Nanobody edits against a SPRY-associated domain-containing protein from Salmoninae

The starting design was a 113-residue nanobody (VHH), modelled with its three CDR loops and part of its framework against a patch of loops on the target, a SPRY-associated domain-containing protein from Salmoninae. All structures and binding changes here were computed, and none was measured in the lab. Numbering runs sequentially along each chain, without an antibody scheme.

Target: MPVSSPPTDAIWGTEVPGWALKHLDLSFNRLNDSGVVLLSARLEDPHGKLEKLRMSWCFLTETCCYTLGSVLGSNSSPLRELDVSNNDLQDSGMKMLSAGLGNPHCKLEILSLSFCSVTEEGCASLASALRSNPSHLRKFEPK

Starting design: DVQLVESGGGLVQPGGSLRLSCAASESIAGVSMMAWYRQGPGEQRELVAVIQKSGNPGYADSVKGRFTISRDNAKNMVYLLMSNLRPEDTAVYYCNRGGKDPWGQGTQVTVSS

The two are predicted to dock like this:
Amino acid sequence: MPVSSPPTDAIWGTEVPGWALKHLDLSFNRLNDSGVVLLSARLEDPHGKLEKLRMSWCFLTETCCYTLGSVLGSNSSPLRELDVSNNDLQDSGMKMLSAGLGNPHCKLEILSLSFCSVTEEGCASLASALRSNPSHLRKFEPK
Amino acid sequence: DVQLVESGGGLVQPGGSLRLSCAASESIAGVSMMAWYRQGPGEQRELVAVIQKSGNPGYADSVKGRFTISRDNAKNMVYLLMSNLRPEDTAVYYCNRGGKDPWGQGTQVTVSS
Repeated sequence: MPVSSPPTDAIWGTEVPGWALKHLDLSFNRLNDSGVVLLSARLEDPHGKLEKLRMSWCFLTETCCYTLGSVLGSNSSPLRELDVSNNDLQDSGMKMLSAGLGNPHCKLEILSLSFCSVTEEGCASLASALRSNPSHLRKFEPK
Repeated sequence: DVQLVESGGGLVQPGGSLRLSCAASESIAGVSMMAWYRQGPGEQRELVAVIQKSGNPGYADSVKGRFTISRDNAKNMVYLLMSNLRPEDTAVYYCNRGGKDPWGQGTQVTVSS
């Protein structure tokens, strides 16, 4: 993988203070769903400062959306911008993300979902979640 | 497991074109992303192009504008049309299902300097 190895701590979390980063772009890499699970521990680290995360073209499926929803709902996550465009998340993934987005702890302001196989049904799930959380979300990019 | 057989490589002059083919032993119609990777001598395998089931493609910056990925789900084929080839494109090219085992043997592309 030209940008990174699989996210097993070889790059992210062992000896490099990756938790000090505010912006991380892992796009166009074989991160996949299991990589998101490994990443989630770093994203929920109370010392973590990551505000912007791009994971476009990362071979993610709806399976990772449970983990991402948990991260978004975490009290310790500072994440404000998430780009998961060009991953096959589907409406089922949106339902799982919506639980996290509806959590009062969620600080997300920008969510990019272009080319994620999301229909009007998935968008409705997001709208419902935003009603339950006086939203920080300022920009939503479905396509 | 799914077998992936790459073909269409060869020796080409700078500026030339090749069309790589990937034949899958099982249906790819349900596979959300198919990809081409390449590995130069002594280098790590790198992602070159990816295509979603819908036909939406993505490319590495180094090949954008020169390479075109496509897939034919009915024929279980993935293609990579390479144009305006450069010596740095010399590599073994592999087709894959999102970076997962198993890998095919690949097809060699050599762009003479």

The nanobody's Met33 (CDR1), Val50 (CDR2), Leu47 and Ala60 (both framework) together covered the target's aromatic Phe28, Trp57 and Phe59. Beside them, Gln52 and Asn56 of CDR2 lay against the target's Trp57 and hydrogen-bonded to its Phe115 backbone and Asn86, respectively. Ser32 of CDR1 rested on the target's Asp88, and the backbone of Gly99 in CDR3 hydrogen-bonded to the target's Arg30.

Round 1 made N56H and G58D in CDR2, and the variant ranked far lower. Asn56 had touched the target's Trp57 and Phe115 and bonded to Asn86, while Gly58 had grazed Phe28 and Trp57. The variant could not be placed reliably. A lost hydrogen bond or a charge near aromatic rings could each be responsible.

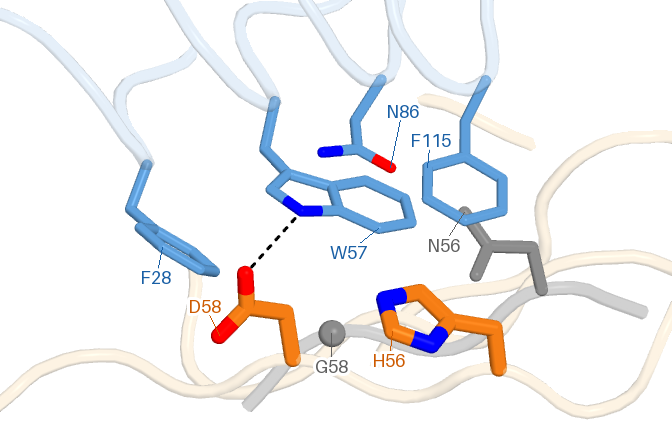
N56H and G58D near Phe28, Trp57, Asn86 and Phe115, with old side chains gray, new ones orange and target residues blue. In every panel, a dashed line is a polar contact in that particular model; some don't hold up in repeat predictions, and the text doesn't count them.

Round 2 tried V50I, and predicted affinity rose. Isoleucine met the same target rings as valine, Phe28, Trp57 and Phe59, so its extra carbon may have filled the space between them more fully. This became the working design.

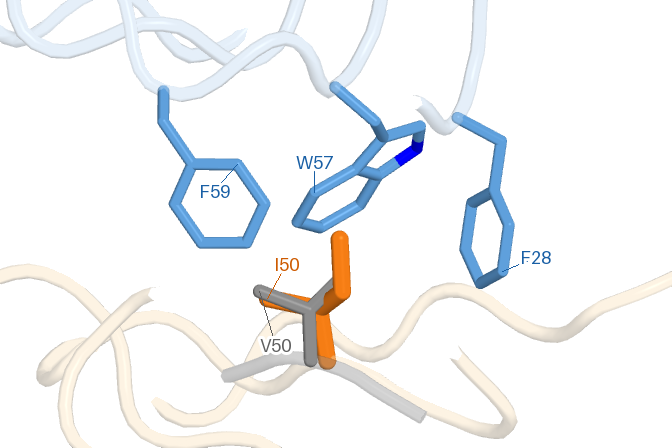
V50I with the target's Phe28, Trp57 and Phe59.

In round 3, G58A with Y59V was predicted to bind much worse. Both CDR2 residues had only brushed the target's Phe28, and Gly58 also Trp57. No dependable pose emerged. There may be little room at 58, or the loop may need glycine's flexibility, but the edits were not separated.

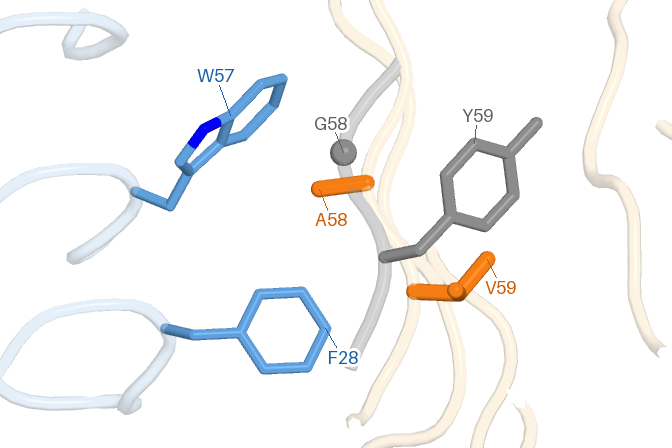
G58A and Y59V near the target's Phe28 and Trp57.

Round 4's edit, M33R, was far inferior by the score. Methionine had been lying against the target's Phe59 and Asn87, and with arginine the binding mode became uncertain. A long, positive side chain probably fitted poorly there.

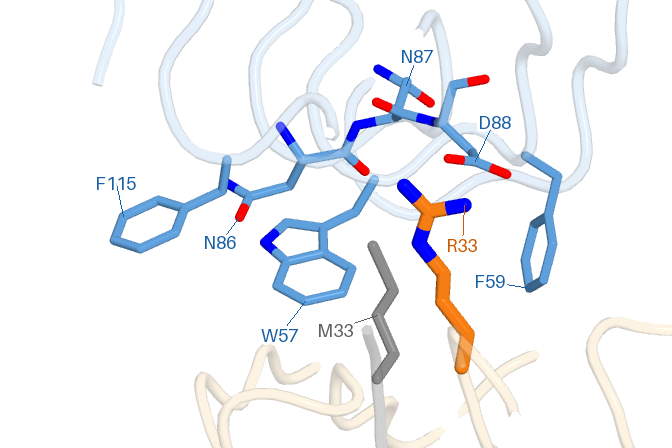
M33R near the target's Trp57, Phe59, Asn87 and Asp88.

Round 5 combined S32R and G99S, and predicted affinity rose sharply. Where serine had simply touched the target's Asp88, Arg32 formed salt bridges with Asp88 and Glu62, bonded to the Asp88 backbone and leaned on Thr61. Ser99 only skimmed Arg30, without glycine's hydrogen bond. Elsewhere, the nanobody's Gln52 gained contact with Asn86 and its Met33 lost contact with Asn87. Arginine's pairing with two acids was the likelier source of the gain, though it was not isolated. Both edits were kept.

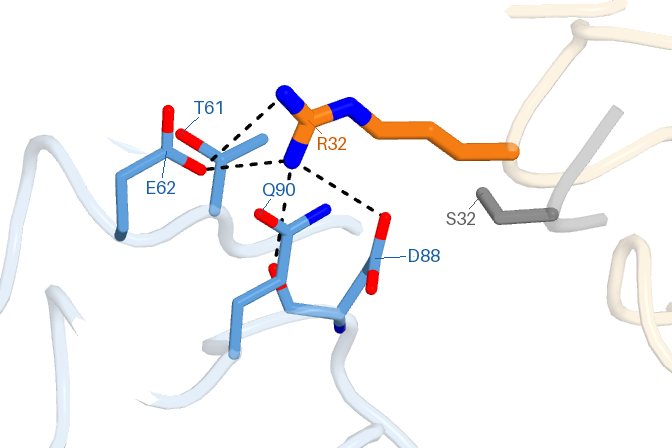
S32R with the target's Thr61, Glu62, Asp88 and Gln90.

Round 6 paired I50V with Y59E and ranked about level with the working design. Valine still reached all three target rings, and glutamate, like tyrosine, scarcely met Phe28. Either isoleucine's advantage had faded or Y59E offset its loss. Neither edit was kept.

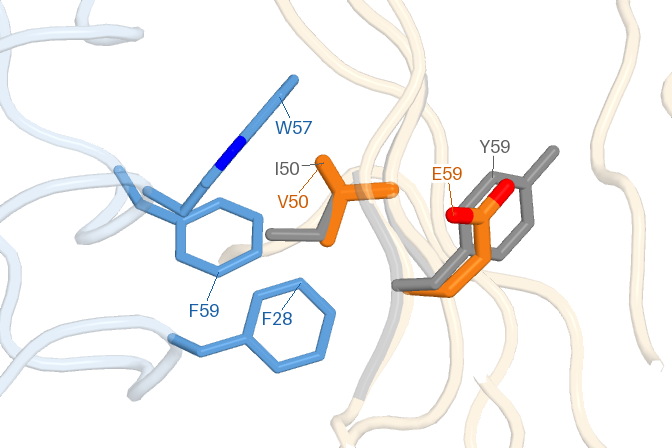
I50V and Y59E with the target's Phe28, Trp57 and Phe59.

N56I and G58I, in round 7, were predicted to be very harmful together. The model found no convincing placement. Isoleucine could not supply Asn56's hydrogen bond to the target's Asn86, and at 58 it added bulk beside Phe28 and Trp57; either might have mattered.

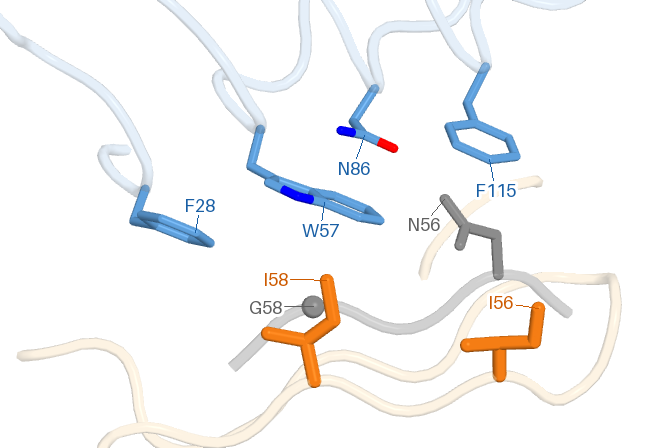
N56I and G58I near the target's Phe28, Trp57, Asn86 and Phe115.

Round 8 introduced I50F and S99K, which ranked much lower and left the pose unresolved. Phenylalanine may have been too large for Ile50's place among the target's rings, or lysine may have been repelled by the target's Arg30, which Ser99 had lightly touched.

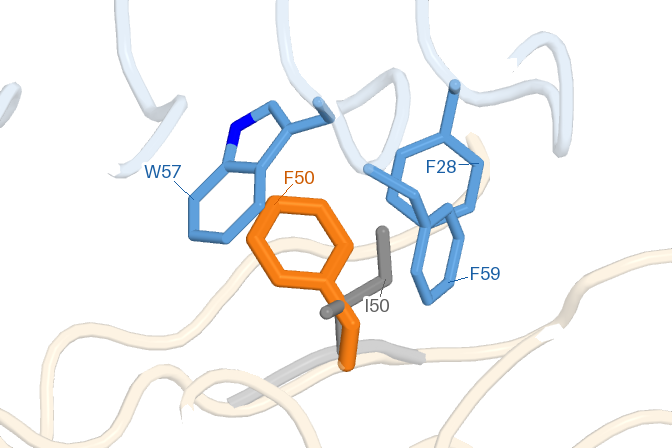
I50F laid onto the earlier design's pose, with the target's Phe28, Trp57 and Phe59.

Round 9 made I50V, K53R and Y59E, and predicted affinity hardly moved. Positions 50 and 59 behaved as in round 6. Lys53 in CDR2 had no lasting contact, whereas Arg53 formed a salt bridge with the target's Asp88. That brought no evident benefit, perhaps because Arg32 already engaged this acid, and the edits were dropped.

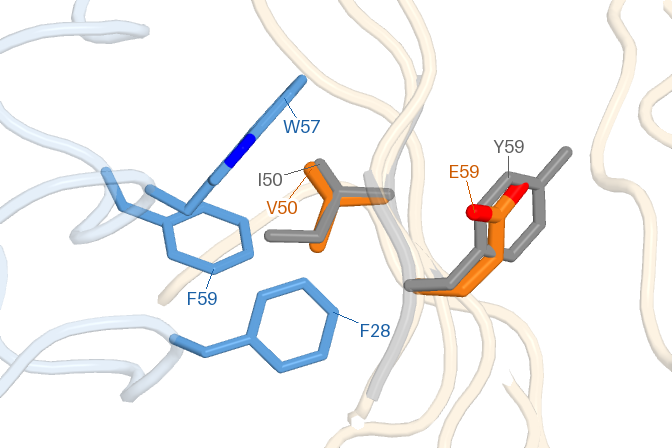
I50V and Y59E beside the target's Phe28, Trp57 and Phe59.

In round 10, M33E, I50V and Y59E together were superior by the score. Positions 50 and 59 kept their contacts, and since those two edits had been neutral in round 6, the gain pointed to M33E. The contacts did not explain it: methionine had by then touched the target's Trp57 and Phe59, and glutamate touched only Phe59. All three edits entered the working design.

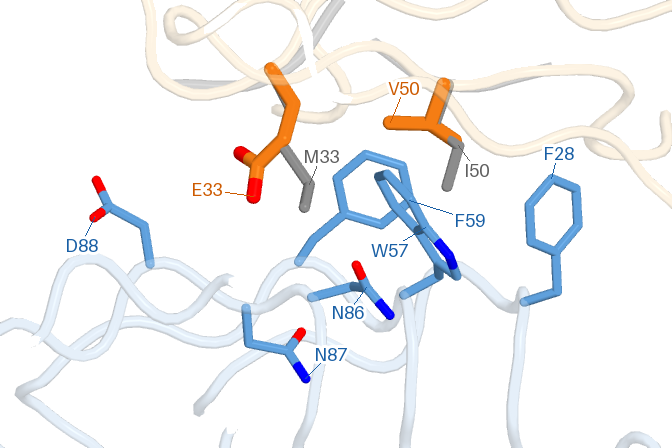
I50V and M33E with the target's Phe28, Trp57, Phe59 and Asn87.

Round 11 tried E33V, N56S and E59S, and the variant was predicted to bind far worse. Val33 still met the target's Phe59, and Ser59 stayed marginal. The shorter Ser56 lost the hydrogen bond to Asn86 and hardly reached Trp57 or Phe115, although the nanobody's Gln52 gained a bond to the Asn86 backbone. Position 56 showed the clearest loss, but removing two negative charges may also have counted.

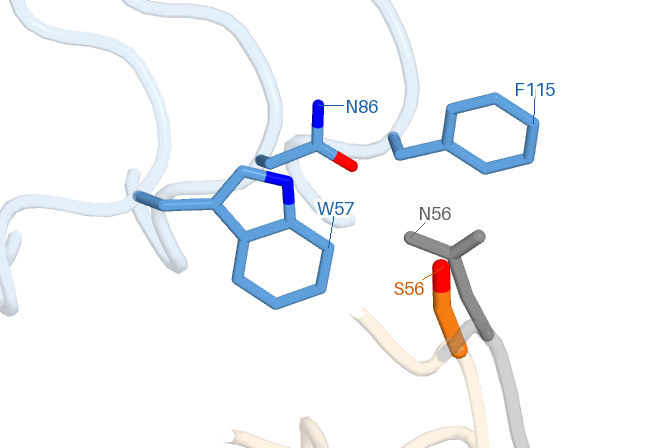
N56S with the target's Trp57, Asn86 and Phe115.

With Q52E and N56T in round 12, predicted affinity fell steeply. Both hydrogen bonds, to the target's Phe115 backbone and Asn86, disappeared, leaving only faint contacts. Glutamate lacks glutamine's amide donor, and threonine has less reach than asparagine. The pose also shifted, costing the nanobody's Arg32 its hold on Thr61, Glu62 and the Asp88 backbone, which suggested that the two amides helped position the whole binder.

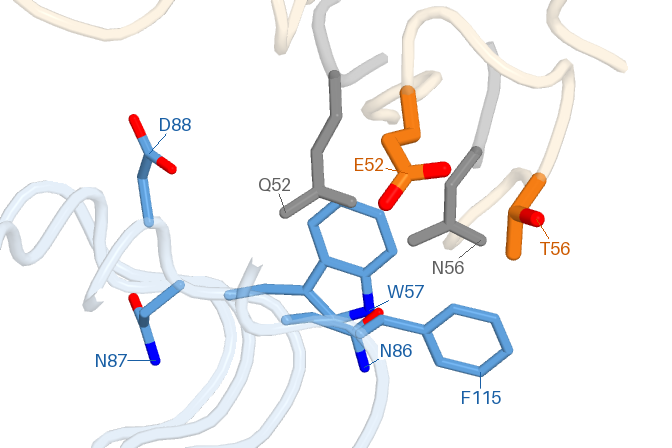
Q52E and N56T near the target's Trp57, Asn86 and Phe115.

Round 13's D101Q, in CDR3, was predicted to be harmless but no help, and was not kept. Aspartate had only grazed the target's Arg30 and glutamine made no regular contact, so there was apparently little to lose.

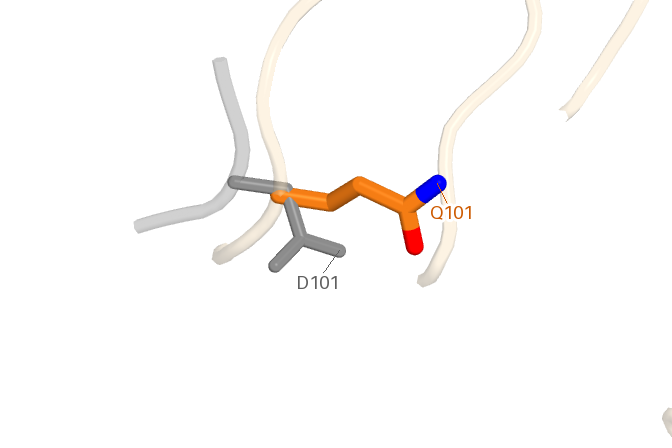
D101Q, with no target residue near enough to be drawn.

G98D, also in CDR3, left the ranking essentially unchanged in round 14. Glycine had brushed the target's Arg30 and Phe59; aspartate brushed only Phe59 and formed no salt bridge with Arg30. The neighbouring Ser99 settled against Phe59, but the working design stayed as it was.

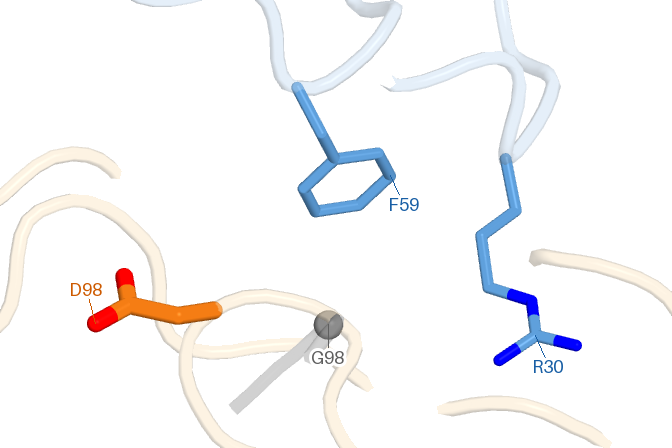
G98D near the target's Arg30 and Phe59.

Round 15 made R32T and E33M and was greatly inferior by the score. Threonine still touched the target's Asp88 but lost both salt bridges, the backbone bond and the Thr61 contact. Met33 met Phe59 as glutamate had. Losing the arginine probably cost much, though undoing M33E likely contributed.

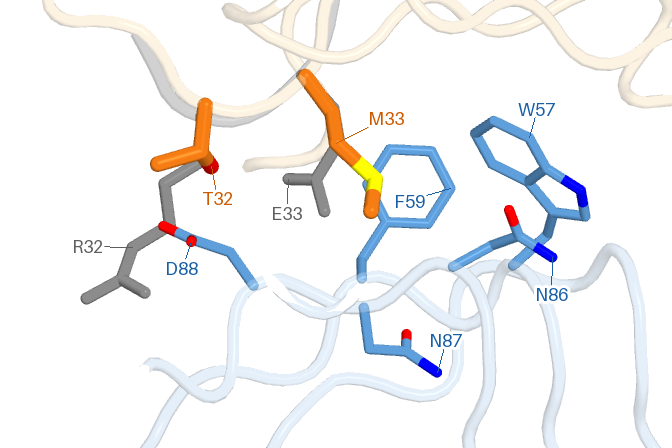
R32T and E33M near the target's Trp57, Phe59 and Asp88, with the old binder laid onto the new pose.

In round 16, V50H alone was predicted to be strongly harmful. Histidine touched the same three target rings as valine, and the nanobody's Gln52 even gained a bond to the Asn86 backbone. The contacts alone did not account for the drop; burying a polar ring in a nonpolar spot was a plausible cause.

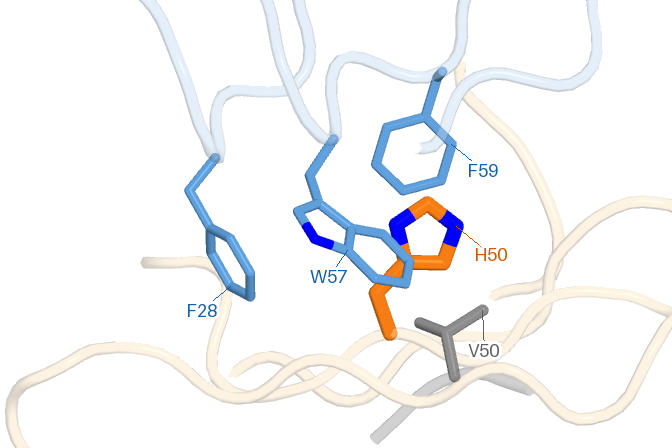
V50H among the target's Phe28, Trp57 and Phe59.

Round 17 brought in R32Y, Q52Y and N56F, and the variant ranked far lower, with no trustworthy pose. Bulky rings had replaced the side chains bonding to the target's Glu62, Asp88, Phe115 and Asn86 all at once, so no single edit could be blamed.

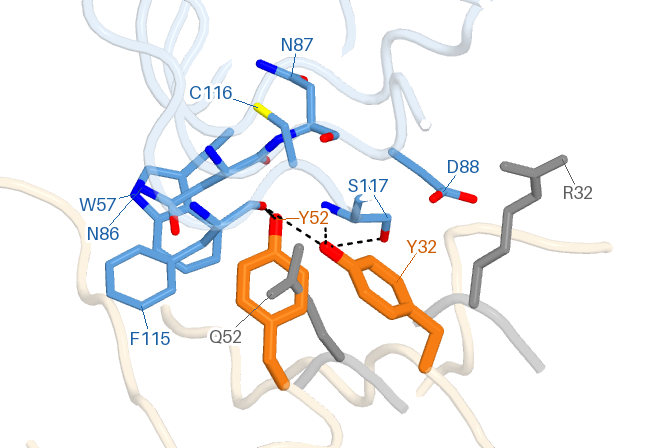
Q52Y and R32Y near the target's Trp57, Asn86, Asp88 and Phe115.

Round 18 made N96I in CDR3, and predicted affinity held steady. Neither side chain consistently reached the target, though the nanobody's Ser99 gained contact with Phe59. The edit was not kept.

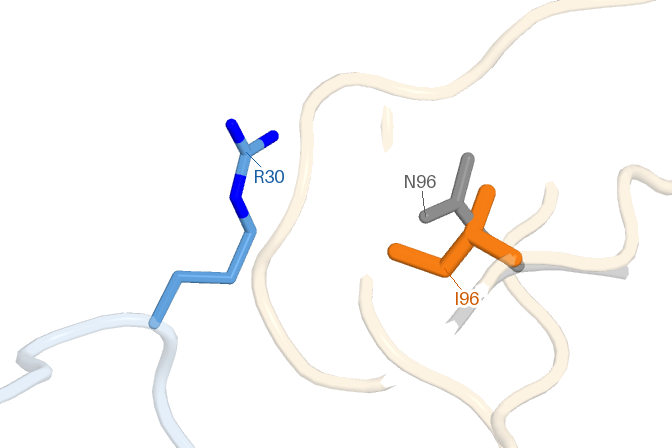
N96I with the target's Arg30.

The best design overall was the one from round 10, carrying S32R, M33E, Y59E and G99S, with valine back at 50. It was predicted to bind far better than the start, with a confidently modelled interface. In that model, the nanobody's framework Tyr37 lay against the target's Arg30, and the Ser99 backbone did hydrogen-bond to that arginine.

Final design: DVQLVESGGGLVQPGGSLRLSCAASESIAGVREMAWYRQGPGEQRELVAVIQKSGNPGEADSVKGRFTISRDNAKNMVYLLMSNLRPEDTAVYYCNRGSKDPWGQGTQVTVSS

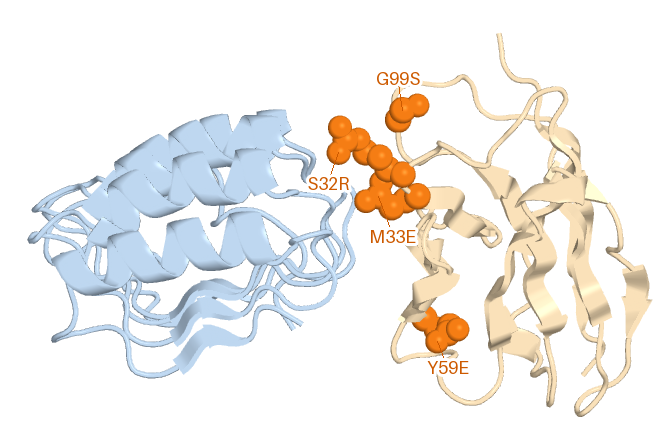
The final complex, with the target pale blue, the binder pale orange and side chains differing from the start as orange spheres.

Overall, the predictions favored a compact aliphatic residue, valine or isoleucine, at binder position 50 against the target's Phe28, Trp57 and Phe59, with Leu47 and Ala60 alongside. They favored arginine at 32, spanning the target's Glu62 and Asp88, and the amides Gln52 and Asn56, bonding to its Phe115 backbone and Asn86. Glutamate was preferred at 33, for unclear reasons. Positions 53, 59, 96, 98 and 101 could be changed with little predicted effect. The clearest things to avoid were arginine at 33 and histidine at 50. Every variant that replaced Arg32, Gln52, Asn56 or Gly58 also ranked far lower, as did the one with Phe50 and Lys99, though each of these carried several edits.